# Designing a minibinder against a Rhizobiaceae DUF1476 protein

This site on a DUF1476 family protein from Rhizobiaceae mixes oily and charged chemistry. Tryptophan, valine and leucine side chains lie among arginines and lysines, with an aspartate-bearing stretch nearby. A binder has to cover the nonpolar surface without leaving the neighbouring charges cut off from water or a partner.

Target sequence: MDTWRMVRRNKLVGMWAAQKLGLFGESATAYSNDLARGTLDVKRNDVLAIIRRDFDAAGVVQSREQILSVMTQSWLDAGRKTDSADASDAALVQIARNLQPR

The starting design is a helical minibinder of 84 residues: SFNKELKELIRIAGLIGSKKLNKRLVETMLAALDYESSLEEYQRESKTNPGFDARAALADLDAKAKFINDSIKAFYALAKELAQ

Predicted starting complex, target first:
Amino acid sequence: MDTWRMVRRNKLVGMWAAQKLGLFGESATAYSNDLARGTLDVKRNDVLAIIRRDFDAAGVVQSREQILSVMTQSWLDAGRKTDSADASDAALVQIARNLQPR
Amino acid sequence: SFNKELKELIRIAGLIGSKKLNKRLVETMLAALDYESSLEEYQRESKTNPGFDARAALADLDAKAKFINDSIKAFYALAKELAQ
Repeated sequence: MDTWRMVRRNKLVGMWAAQKLGLFGESATAYSNDLARGTLDVKRNDVLAIIRRDFDAAGVVQSREQILSVMTQSWLDAGRKTDSADASDAALVQIARNLQPR
Repeated sequence: SFNKELKELIRIAGLIGSKKLNKRLVETMLAALDYESSLEEYQRESKTNPGFDARAALADLDAKAKFINDSIKAFYALAKELAQ
């Protein structure tokens, strides 16, 4: 079970969906975070159904196939981001820490 | 990125199986994703925007990292309580 990759994927597709809904800034962040919060909740983890419901309510025209395509691309992107974060984790944290005033 | 530490939290949450602990885990993961996004923006803006306030951005990154570390501590405290 790759929970981390699943949460990343749901955040990514949630940001795309927020853009289609006309949300931006903090509103887009809130939408995508709420979608990702459902990842480990069987009652709230049907990402396709949730996005379709929200698009229908907002009059956004995107086919099931278009949404599934974005979910697939987001899954691939989430895998690449996870791999990149592993490689740079310690270095990036150390850079940020070294620039802190003490 | 807090990737290695979050993978350990995932392992622990899977062993305990608590809805409350899973909720804490996901909140911690979302905070980590917010940090990653801000770090990517810092890296991009510091190279392309002469007016970018790097000091303010680094202070914000530090605050987010502290928040994540505090959230990890809260996760372990809850996990210990549930394992009693």

All structures and binding outcomes here are computed, reflecting a model's assessment of the interface rather than any measurement. Each candidate makes one substitution in the binder and is compared with the working design, the best one up to that point.

## Helix 2 and the N-terminal loop

The first candidate is Glu36Arg, in helix 2, where the glutamate forms a salt bridge with target Arg8. The substitution is predicted to impair binding. The arginine reaches target Ser88 and pairs with Asp89, but it also sits near the positive charge of Arg8. The binder shifts, and its Asn3 loses hydrogen bonds. Trading attraction for repulsion probably costs more than the new pairing returns.

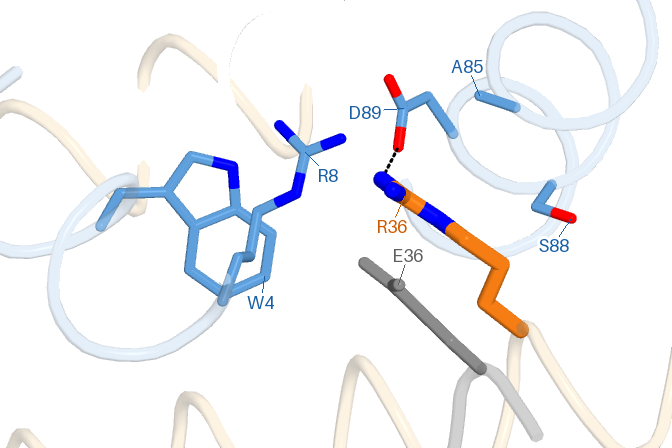
Glu36Arg is shown with the old side chain in gray, the new one in orange, and target residues including Arg8, Ser88 and Asp89 in blue. Here and below, any dashes link polar atoms that lie close in one sampled model; a bond that most other predictions lack is treated as absent in the text.

Phe2Asn alters the N-terminal loop, where Phe2 has a backbone hydrogen bond to target Asp89. Predicted binding is impaired. The asparagine only grazes target Asp89 and Leu92, and the binder moves on the site. A small polar residue may support this end of the chain less well than an aromatic one.

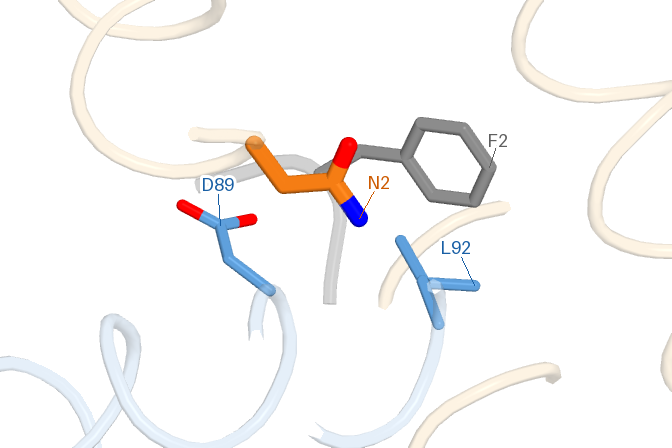
Phe2Asn is shown beside target Asp89 and Leu92.

Next door, Ser1Phe replaces a serine that rests against target Ala85 and Asp89 and has a backbone hydrogen bond to the latter. The model predicts that this impairs binding. The ring keeps both neighbours but the hydrogen bond disappears, as does a distant contact between binder Leu58 and target Leu99. The added bulk seems to offer nothing in compensation.

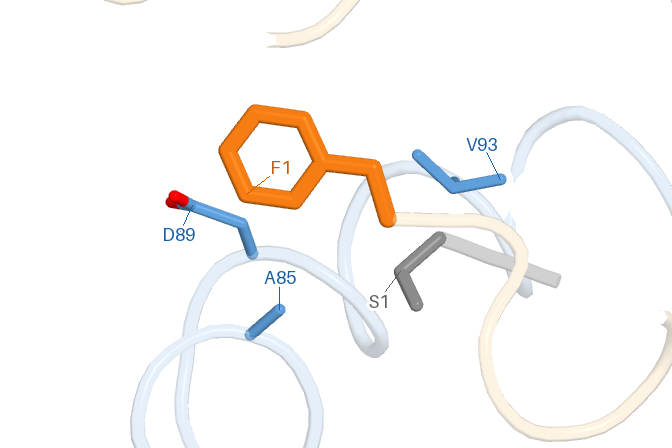
Ser1Phe appears with target Ala85, Asp89 and Val93.

In helix 2, Leu33Ser changes a leucine that sits against target Trp4, Arg8 and Lys11. It is predicted to impair binding severely. Serine still touches Trp4 and hydrogen-bonds to Lys11, and binder Asp34 gains a salt bridge to that lysine, but position 33 no longer meets Arg8. The likely loss is nonpolar coverage: arginine and lysine have long carbon stems that can line a hydrophobic patch alongside a tryptophan.

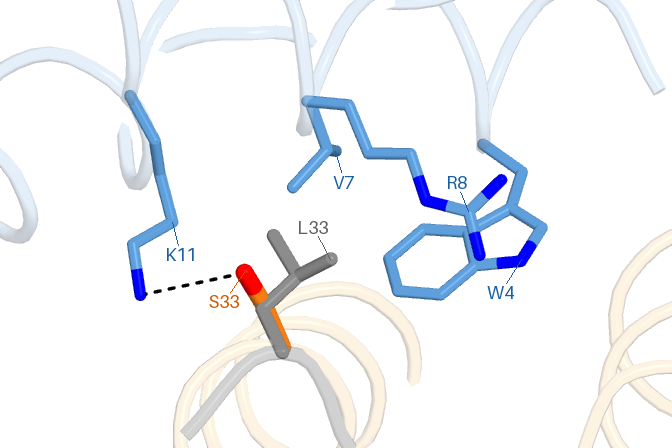
Leu33Ser is drawn among target Trp4, Val7, Arg8 and Lys11.

Tyr35Trp enlarges a helix 2 residue that only brushes target Leu92. Predicted binding is essentially unchanged, and the tyrosine stays. Tryptophan does make fuller contact with Leu92, which suggests that extra packing at this edge is worth little.

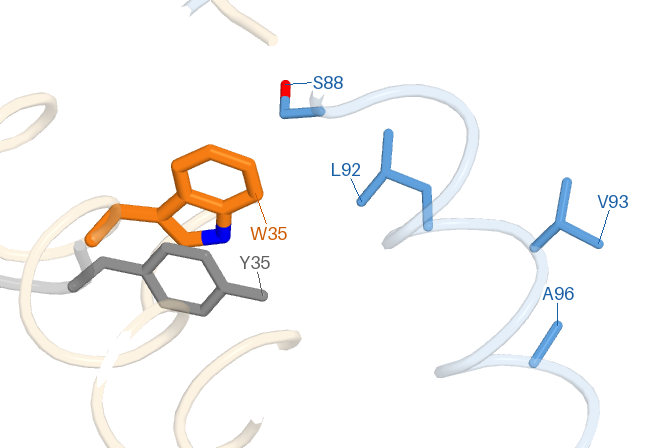
Tyr35Trp is shown with target Ser88, Leu92, Val93 and Ala96.

## Charged contacts on helices 1 and 2

Lys7Asn, in helix 1, replaces the salt-bridge partner of target Asp86. This candidate is expected to impair binding. The asparagine finds no lasting contact, probably because it is both shorter and uncharged.

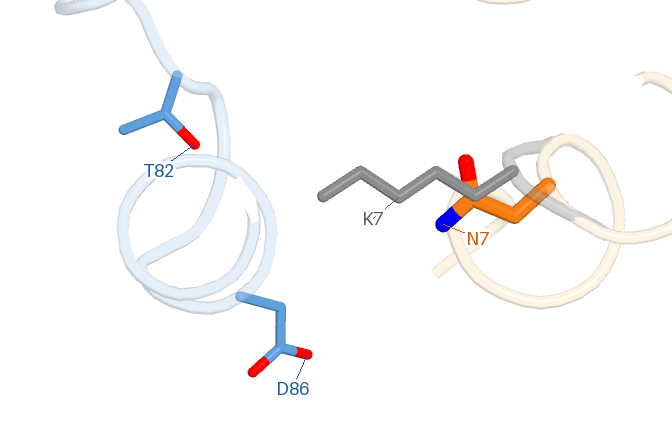
Lys7Asn appears near target Thr82 and Asp86.

On helix 2, Glu27Tyr changes a glutamate that lies along target Arg37 and forms a salt bridge with it. The prediction is a large impairment of binding. Although aromatic rings can stack on arginine, this tyrosine makes no stable contact with the target, and the missing charge pair is the likely cause. The starting sequence is still the working design.

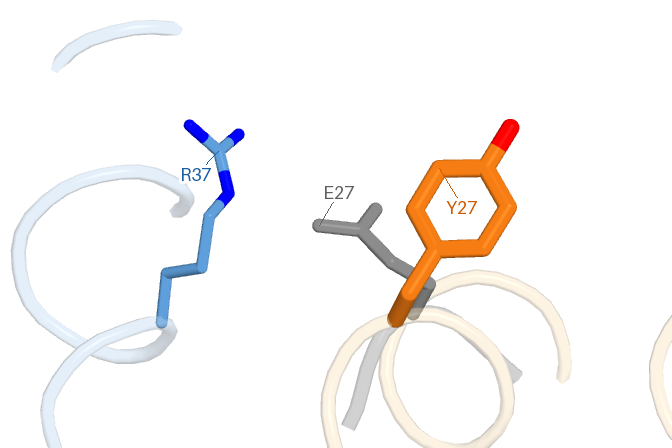
Glu27Tyr is shown with target Arg37.

## The N-terminal loop and helix 3

Phe2Trp returns to the loop residue with the backbone hydrogen bond to target Asp89. It is predicted to improve binding and enters the working design. The contacts do not explain why, since the tryptophan has no persistent partner on the target. Taken with Phe2Asn, the result suggests that a large aromatic residue helps indirectly, perhaps by shaping the binder's N-terminus.

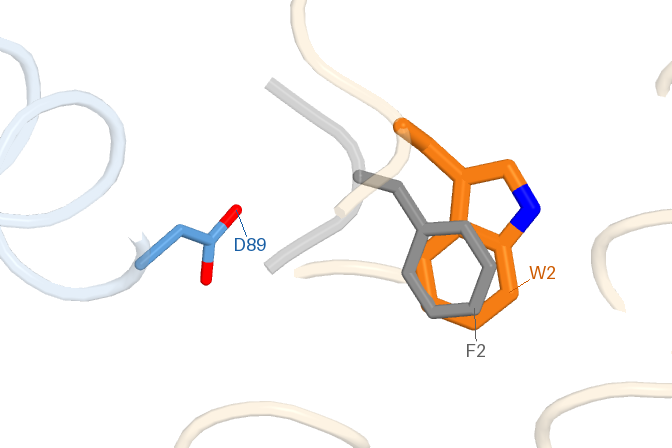
Phe2Trp is drawn next to target Asp89.

Asp62Asn removes a charge from helix 3, at a position with no stable target contact in the working design. Computed binding stays about level, so the aspartate is retained. The asparagine is equally unengaged, which probably accounts for the indifference.

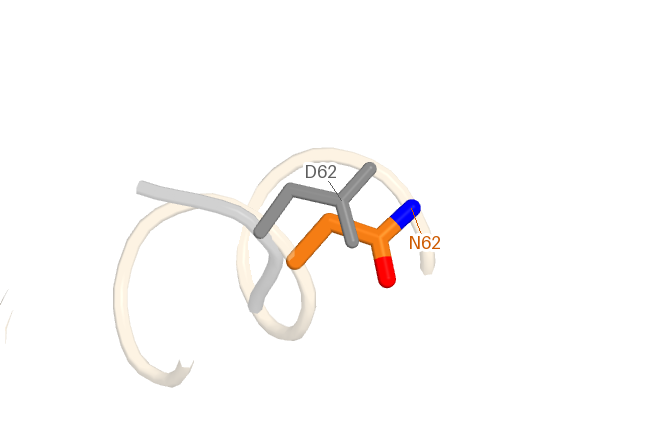
Asp62Asn is shown with no target residue close enough to draw.

## The surface around target Trp4

Leu6Met changes a helix 1 residue that leans on target Trp4. Predicted binding improves, and the working design becomes Phe2Trp+Leu6Met. Methionine touches the same tryptophan, while binder Asn3 settles against target Thr82, gaining a hydrogen bond to its backbone and giving up one to Asp86. The flexible, unbranched side chain may fit the ring better and let its neighbours adjust.

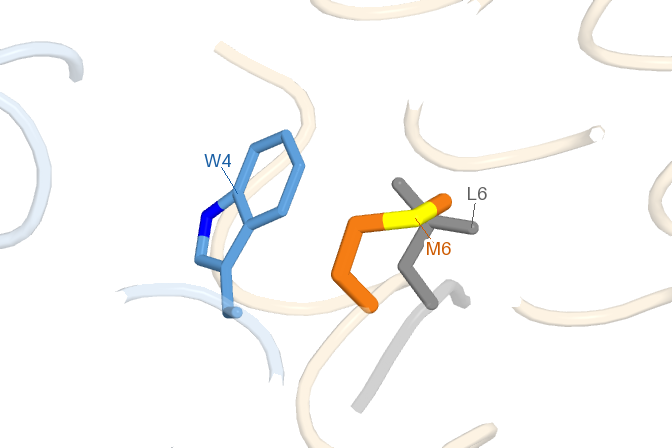
Leu6Met appears against target Trp4.

Leu33Val puts a shorter hydrophobic residue in place of the leucine that spans target Trp4, Arg8 and Lys11. Binding is predicted to be greatly impaired. Of those partners, valine keeps only Lys11. Together with the serine result, this implies that the position needs reach as well as nonpolar character. Both replacements also favor a helix less than leucine does.

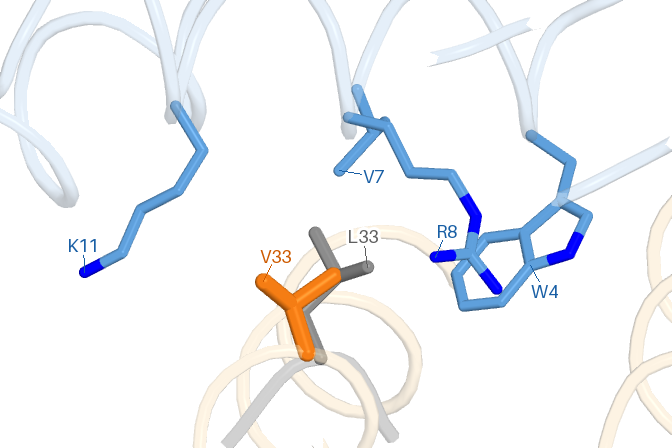
Leu33Val is shown with target Trp4, Val7, Arg8 and Lys11.

## Helix 3 and the flanks of helix 2

Lys80Arg exchanges one basic residue for another in helix 3, where the lysine has no regular contact with the target. The model sees no appreciable change in binding, and the substitution is not kept. Arginine finds no partner either, as might be expected away from the interface.

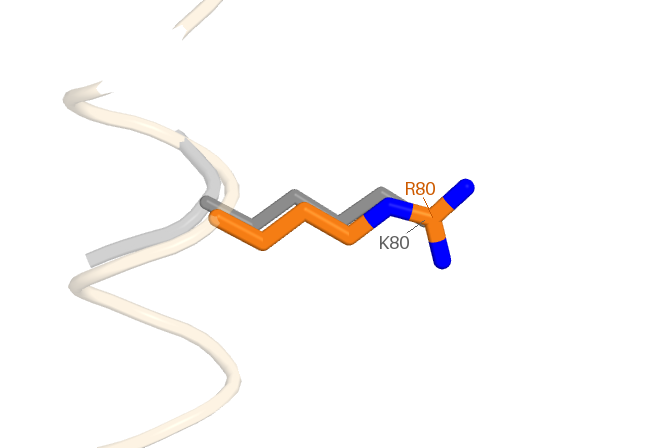
Lys80Arg is drawn without target residues, as none lies close enough.

Glu27Trp places a larger ring at the helix 2 position that pairs with target Arg37. It is predicted to impair binding. Tryptophan does lie against the arginine, unlike the earlier tyrosine, but it cannot form the salt bridge. Both results point to the negative charge as the useful feature.

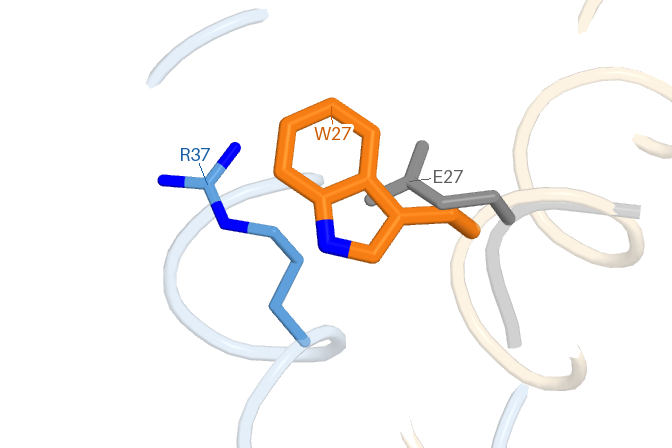
Glu27Trp appears beside target Arg37.

Farther along helix 2, Leu39Tyr replaces a leucine that now only skims target Ser88. Predicted binding is much the same, and leucine remains. The tyrosine holds no contact, so this position seems to contribute little.

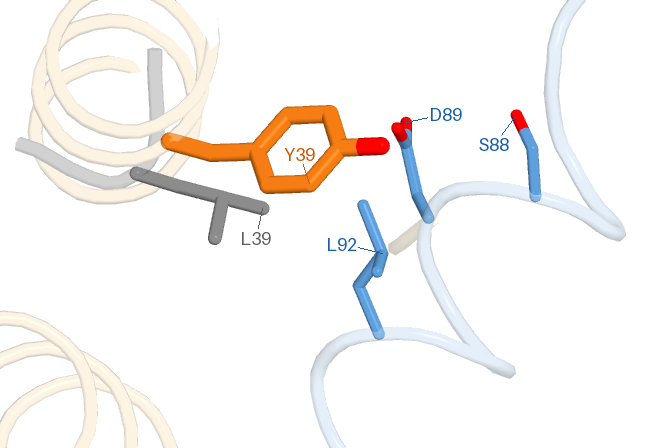
Leu39Tyr is shown with target Ser88, Asp89 and Leu92.

## The target-facing sides of helices 1 and 2

Ile10Ala trims a helix 1 side chain that rests on target Thr3 and Trp4. The substitution is predicted to improve binding and is carried forward. Alanine makes only glancing contact with Thr3, but binder Lys7 now lies against target Trp4, hydrogen-bonds to the backbone of Thr82 and forms a salt bridge with Asp83. Removing bulk plausibly gives the lysine, one helical turn away, room for a better arrangement.

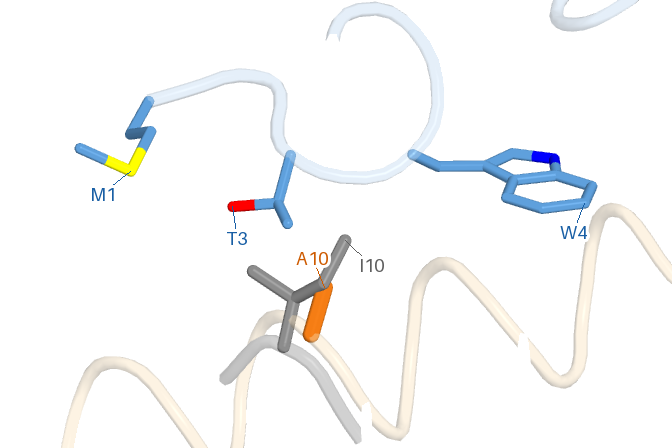
Ile10Ala is drawn with target Met1, Thr3 and Trp4.

Leu30Phe enlarges a helix 2 residue seated against target Asn33 and Arg37. The model predicts sharply impaired binding. The ring keeps those contacts and adds target Val7 and Ala36, but binder Glu27 no longer lies along Arg37. The rigid ring may crowd that pairing, so that touching more residues gives a poorer fit.

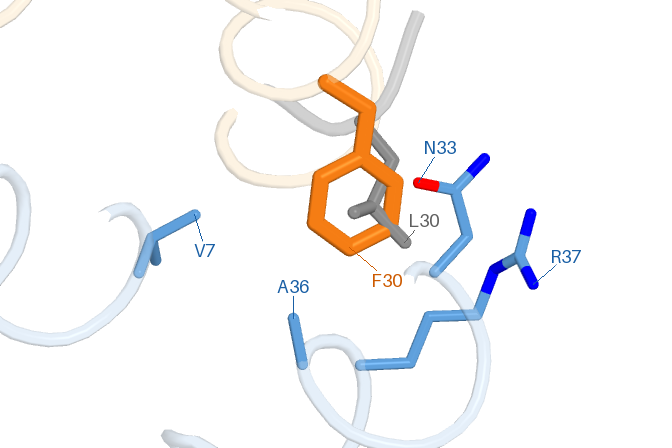
Leu30Phe appears among target Val7, Asn33, Ala36 and Arg37.

Asn22Asp adds a charge early in helix 2, where the asparagine meets target Leu40. Predicted binding hardly moves, and the working design keeps asparagine. Aspartate makes the same contact, which presumably depends more on size than on charge.

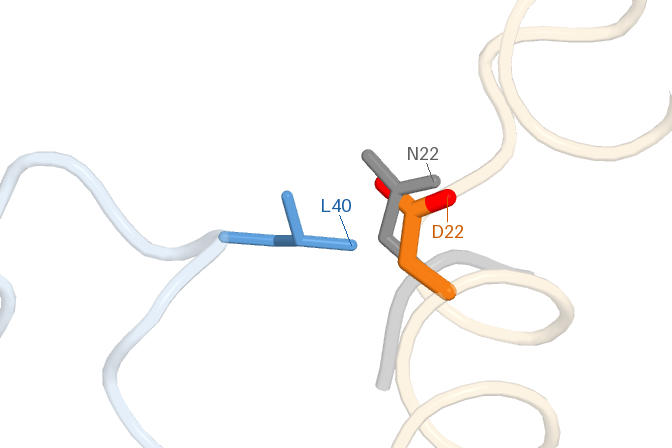
Asn22Asp is shown next to target Leu40.

## The assembled interface

The best design overall is Phe2Trp+Leu6Met+Ile10Ala. It is predicted to bind far better than the starting design, and its interface is modelled with confidence.

Final sequence: SWNKEMKELARIAGLIGSKKLNKRLVETMLAALDYESSLEEYQRESKTNPGFDARAALADLDAKAKFINDSIKAFYALAKELAQ

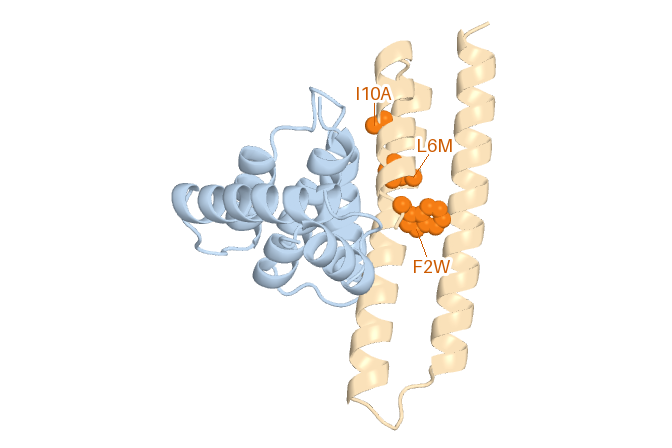
The whole final complex is shown with the target in pale blue, the binder in pale orange, and the side chains of Phe2Trp+Leu6Met+Ile10Ala as orange spheres.

## What this target wants from a binder

The predictions favor a closely fitted nonpolar surface around target Trp4 and Val7, supplied by binder Met6, Met29 and Leu33, with Leu30 alongside at target Asn33 and Arg37. Size preferences differ by position: leucine over shorter residues at 33, leucine over phenylalanine at 30, flexible methionine at 6, and small alanine at 10.

Around that core, they favor complementary charges: binder Glu27 opposite target Arg37, binder Glu36 opposite target Arg8, and binder Lys7 facing the target's acidic Asp83 and Asp86 stretch. Binder Asn3 adds hydrogen bonds to target Trp4, Arg8 and the backbone around Thr82, although it was never varied, and neither was Met29. Tryptophan is preferred at binder position 2 for reasons the contacts leave open. The substitutions tried at binder positions 22, 35, 39, 62 and 80 make little predicted difference.

In the binder, the predictions argue against shortening Leu33, adding a ring at position 1 or 30, putting a small polar residue at position 2, and removing or reversing the paired charges at 7, 27 and 36.